Fitting an antibody to a sheet of acidic and hydrophobic side chains

A surface that mixes carboxylates with hydrophobic side chains poses a chemical problem: a binder must cover the nonpolar groups without leaving the charges stripped of water and unpaired. This site, on a DUF1249 domain-containing protein from Betaproteobacteria, spreads such a mixture across beta strands and their neighboring loops.

Target sequence: MNPNLFHRLYQRLSDLVPDLANVTLGSTFFAPPRIAGDMSIYCSVSSVQDGVIELEMAHDQVVKGEEQPAPWMVFRVDVVNQQAELLAVQDEWRYEVVYSEDNRANPRRIPMNLFAVNWLTIMLNLHSVFQPVAAPALTLA

Starting antibody Fv: VH: QITLKESGPTLVKPTQTLTLTCTVSGFSLRIMAVHWIRQPPGKALEWLGVIRFSGKTIYNAAFMSRLTITKDNSKNQVVLTMNNMDPVDTATYYCARSSSSSNLLIYWGQGTLVTVSS VL: DIQMTQSPSSLSASVGDRVTITCKASQDIDNKLAWYQQKPGKAPKLLIYDASGRVTGVPDRFSGSGYGTDFTFTISSLQPEDIATYFCQQYDSSTVTFGQGTKLEIK

Every structure and binding outcome here is a prediction from a modeled interface, not a measurement. Binder residues are marked heavy or light and numbered sequentially along each chain. Each round edits the reference, meaning the best design so far, which is initially the starting Fv.

Round 1. Consider heavy F53R, which is predicted to hurt binding badly. In CDR-H2, the phenylalanine rests against target V97, S100 and E101. Arginine could in principle pair with that glutamate, but the variant cannot be placed reliably, suggesting that charge is a poor substitute for the ring here. The edit is dropped.

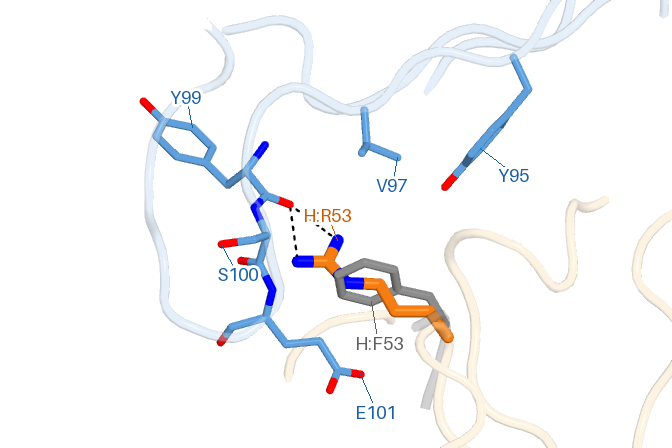
Heavy F53R is shown near target V97, S100 and E101, with the old side chain gray, the new one orange and target residues blue. Dashes in these pictures mark polar contacts in a single prediction; the discussion ignores those that don't recur across predictions.

Round 2. What light T56I does to predicted binding is weaken it. This CDR-L2 threonine hydrogen-bonds with target T24, S27 and the backbone of L25. Isoleucine is similarly branched but has no hydroxyl, so it probably breaks part of that network, although its own contacts are uncertain. Threonine stays.

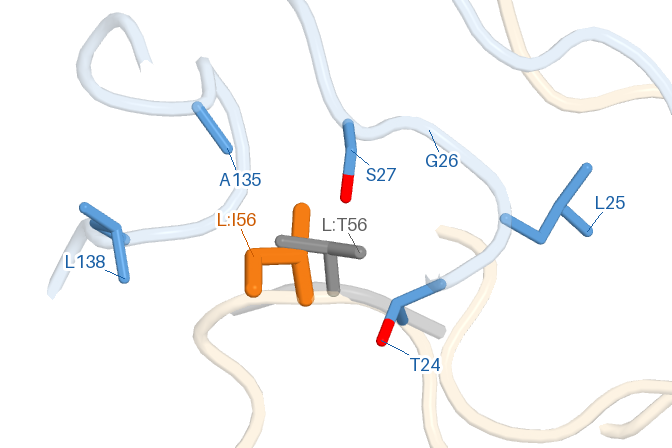
Light T56I is shown beside target T24, L25, G26 and S27.

Round 3. In summary, light D50K is a large predicted setback. The CDR-L2 aspartate lies close to the target's own D50, so reversing its charge looks sensible on paper. Yet the lysine variant finds no convincing placement, and the known contacts do not explain why. The reference is unchanged.

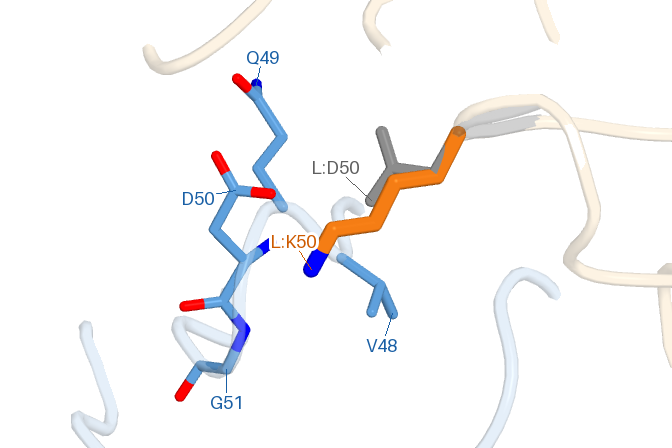
Light D50K is overlaid on the reference pose near target V48, Q49 and D50.

Round 4. With heavy R30S in place, the antibody is expected to bind far worse. The CDR-H1 arginine lies against target Y95 and makes a backbone hydrogen bond to it. Serine could keep a backbone bond, so lost side-chain packing is the likelier cause, though there is no dependable pose to check. Arginine stays.

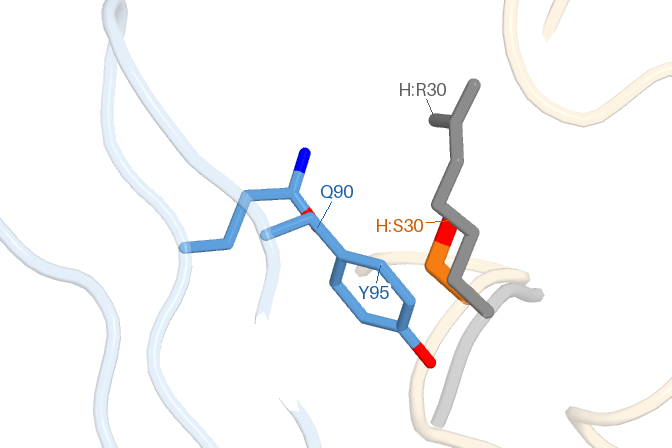
Heavy R30S is shown with target Q90 and Y95.

Round 5. The binder bearing heavy F53R and heavy S99T is predicted to perform like the reference. It adopts a different pose, however. Heavy R53 leaves the patch around target V97 to lie against W72 and hydrogen-bond with Q90. In CDR-H3, heavy T99 touches and hydrogen-bonds with target E56, whereas serine bonds to E54. The threonine apparently offsets the cost seen in round 1 by supporting another arrangement, but neither edit is kept.

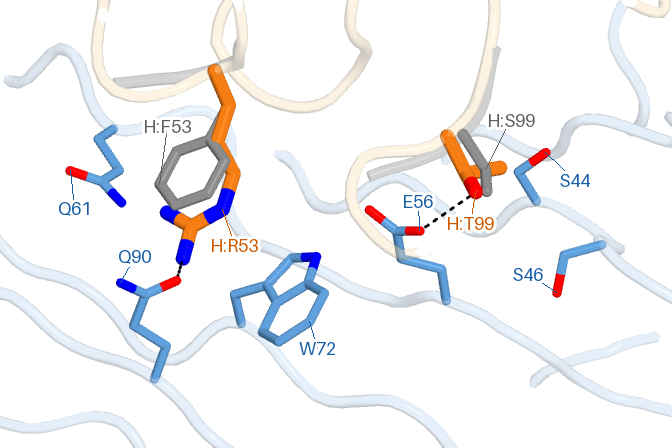
Heavy F53R and S99T are shown near target E56, W72 and Q90, with the old binder overlaid on the new pose.

Round 6. The computed change in binding for heavy R52Y with heavy F53R is a large decrease. In the reference, heavy R52 forms a salt bridge with target E101 while its aromatic neighbor packs alongside. Reversing the order of charge and ring leaves no trustworthy pose. Since heavy F53R fares badly alone, the tyrosine's effect is unknown. Both edits are dropped.

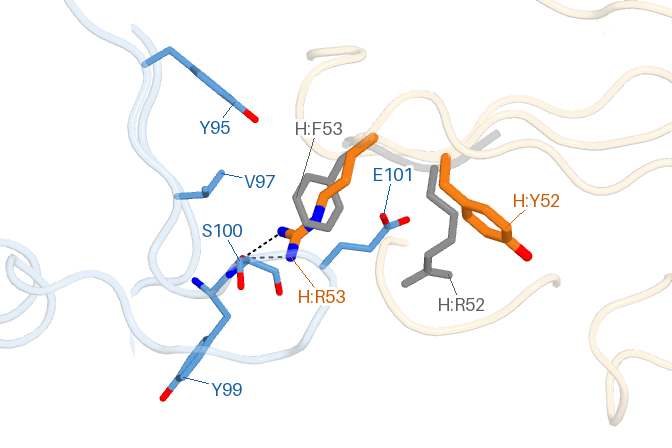
Heavy R52Y and F53R are shown near target V97, S100 and E101.

Round 7. Now take heavy F53W with light K32R, a pair predicted to help binding. Tryptophan covers target V97, S100 and E101 as phenylalanine does, but with a broader ring system. In CDR-L1, arginine preserves lysine's salt bridge to target D50 and adds packing against Q49. Each enlarges a side chain while conserving its character, and either could account for the gain. Both enter the reference.

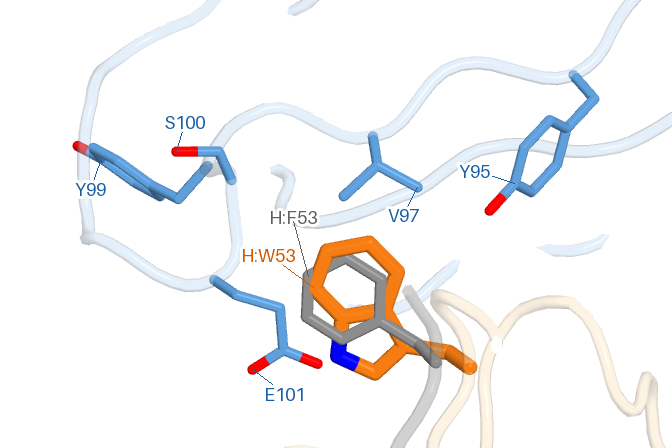
Heavy F53W is shown with target V97, S100 and E101.

Round 8. The modeled effect of heavy I31V is to weaken binding. This CDR-H1 isoleucine contacts target V74 and A88. Valine, one carbon smaller, keeps A88 and meets W72 and Y95 but loses V74. Elsewhere, heavy M32 gains contact with target W72, and light V55 loses L25. Shorter reach into the hydrophobic patch may be responsible, and isoleucine stays.

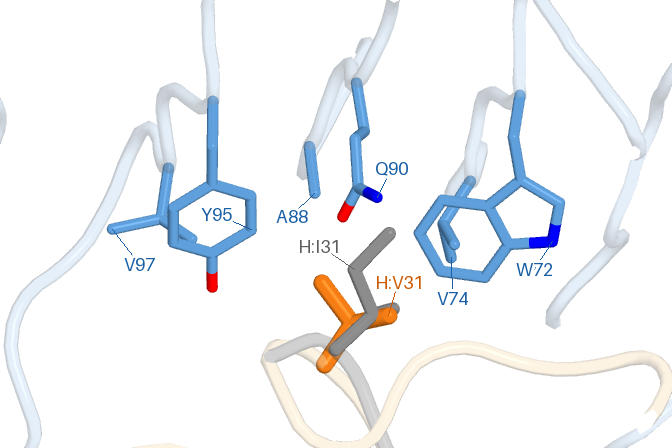
Heavy I31V is shown among target W72, V74, A88 and Y95.

Round 9. The verdict on heavy S100Y is a predicted improvement. This CDR-H3 serine offers only a hydrogen bond to target E54. Tyrosine makes a backbone hydrogen bond there and packs against E54, V74, L87 and A88. Its neighbors adjust: heavy I31 trades target V74 for V89, heavy S101 gains a backbone bond to E54 as heavy S99 loses its bond, and heavy I106 meets target S46. Burying the hydrophobic patch under a ring probably supplies the gain. The edit is carried forward.

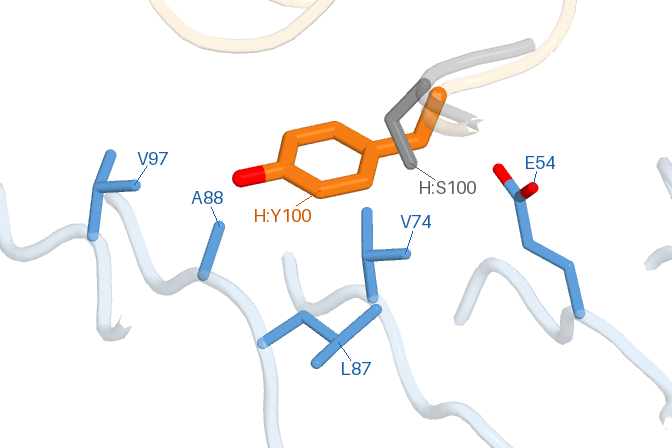
Heavy S100Y is shown with target E54, V74, L87 and A88.

Round 10. With heavy I31V and heavy S101G in place, binding is expected to be far worse. Valine retains target W72 and A88 but loses V89, while glycine keeps the backbone bond to E54 and forfeits the hydroxyl's. Heavy Y100, heavy S99 and light V55 also lose packing on target A88, S46 and L25, respectively. New contacts from heavy M32 to target W72 and heavy W53 to target E101 do not compensate. Glycine may compound valine's cost by loosening CDR-H3, but it is not tested alone. Neither edit is kept.

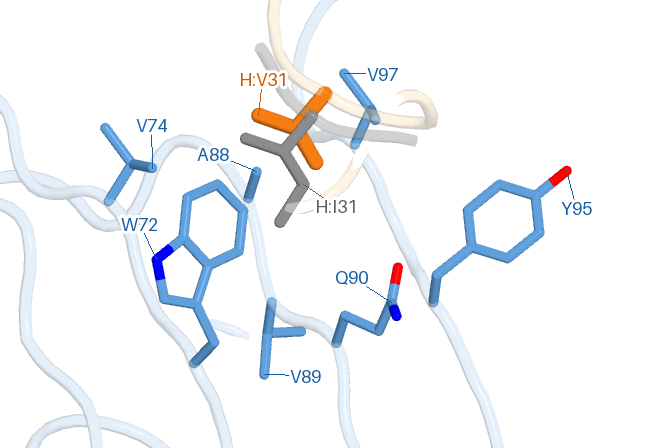
Heavy I31V is shown among target W72, A88 and V89.

Round 11. The binder bearing light N31K is predicted to outperform the reference. In the current pose, this CDR-L1 asparagine only grazes target Q49 and D50. Lysine has the length and charge to form a salt bridge with that aspartate, which plausibly explains the benefit. Heavy M32 also gains contact with target W72. The edit joins the reference.

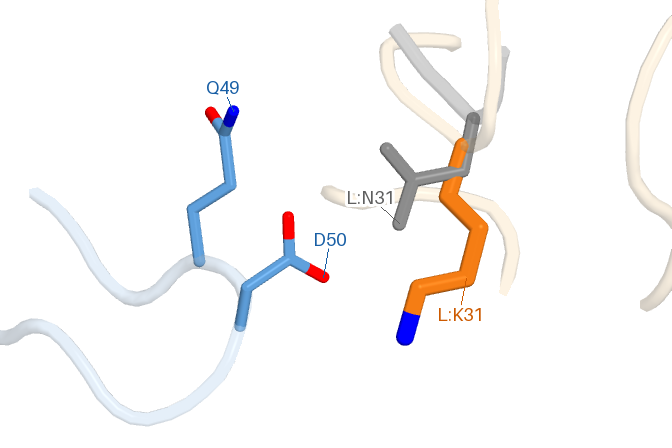
Light N31K is shown beside target Q49 and D50.

Round 12. For light V55W, the computed change in binding is a decrease. The CDR-L2 valine touches target L25, and tryptophan extends to G26 and L138 as well. However, heavy I106 and Y107 both lose their contact with target L138. The ring seems to displace useful packing by the other chain, so valine stays.

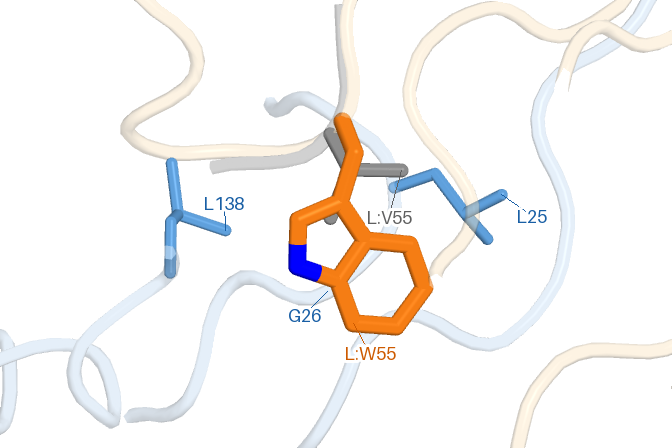
Light V55W is shown with target L25, G26 and L138.

Round 13. Turn to heavy Y100N, which is predicted to hurt binding severely. Asparagine is short and polar, and unlikely to replace the ring's coverage of target V74, L87 and A88. No reliable pose emerges, but the result agrees with round 9, where tyrosine beats another small polar residue. Tyrosine stays.

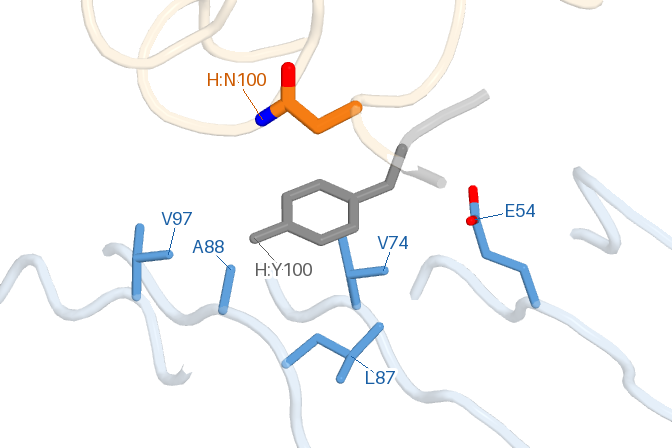
Heavy Y100N is overlaid on the reference pose near target E54, V74, L87 and A88.

Round 14. What heavy R30F and heavy S99L do together is greatly weaken predicted binding. In the reference, the arginine lies along target Y95 and the serine against S46. The variant's placement is unresolved. Leucine may crowd a polar spot near target E54 and E56, or phenylalanine may fit poorly against Y95, and the two effects cannot be separated. Both edits are dropped.

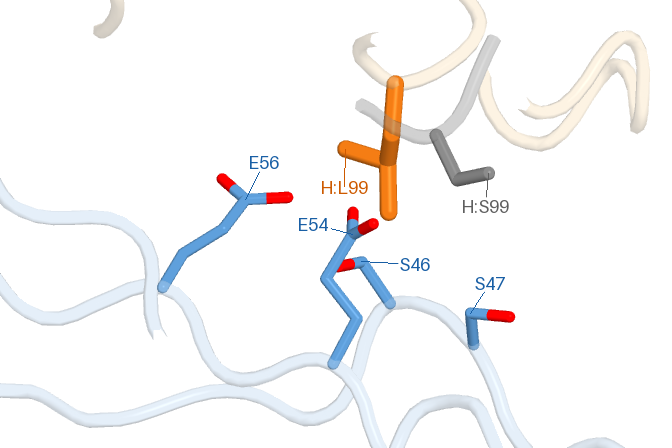
Heavy S99L is overlaid on the reference pose near target S46, E54 and E56.

The best design in the series is the reference from round 11, carrying heavy F53W and S100Y with light N31K and K32R. Its modeled interface is confident, and its predicted binding is far better than that of the starting Fv.

Final sequence: VH: QITLKESGPTLVKPTQTLTLTCTVSGFSLRIMAVHWIRQPPGKALEWLGVIRWSGKTIYNAAFMSRLTITKDNSKNQVVLTMNNMDPVDTATYYCARSSYSSNLLIYWGQGTLVTVSS VL: DIQMTQSPSSLSASVGDRVTITCKASQDIDKRLAWYQQKPGKAPKLLIYDASGRVTGVPDRFSGSGYGTDFTFTISSLQPEDIATYFCQQYDSSTVTFGQGTKLEIK

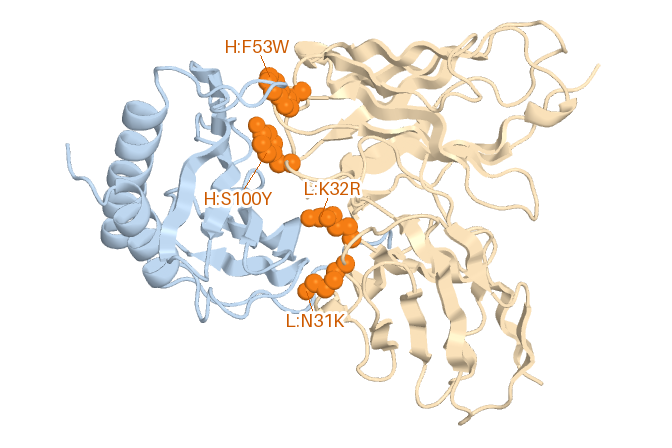
The whole final complex shows the target in pale blue and the binder in pale orange, with side chains that differ from the start as orange spheres.

Against this target, the predictions favor aromatic packing flanked by polar partners. They prefer tyrosine at heavy 100 over target V74, L87 and A88, isoleucine beside it at heavy 31, and a ring at heavy 53 against target V97. Around this core, the favored design pairs heavy R52 with target E101, heavy R97 with E56 and light K31 with D50, while light R32 ends up against target Q49. It also keeps the long arginine at heavy 30 and the hydroxyls at light 56 and heavy 101.

The predictions disfavor shrinking the packing residues, crowding light 55 with tryptophan, and adding positive charge merely because an acid is near. Lysine suits light 31 but not light 50, although both positions neighbor the same target aspartate.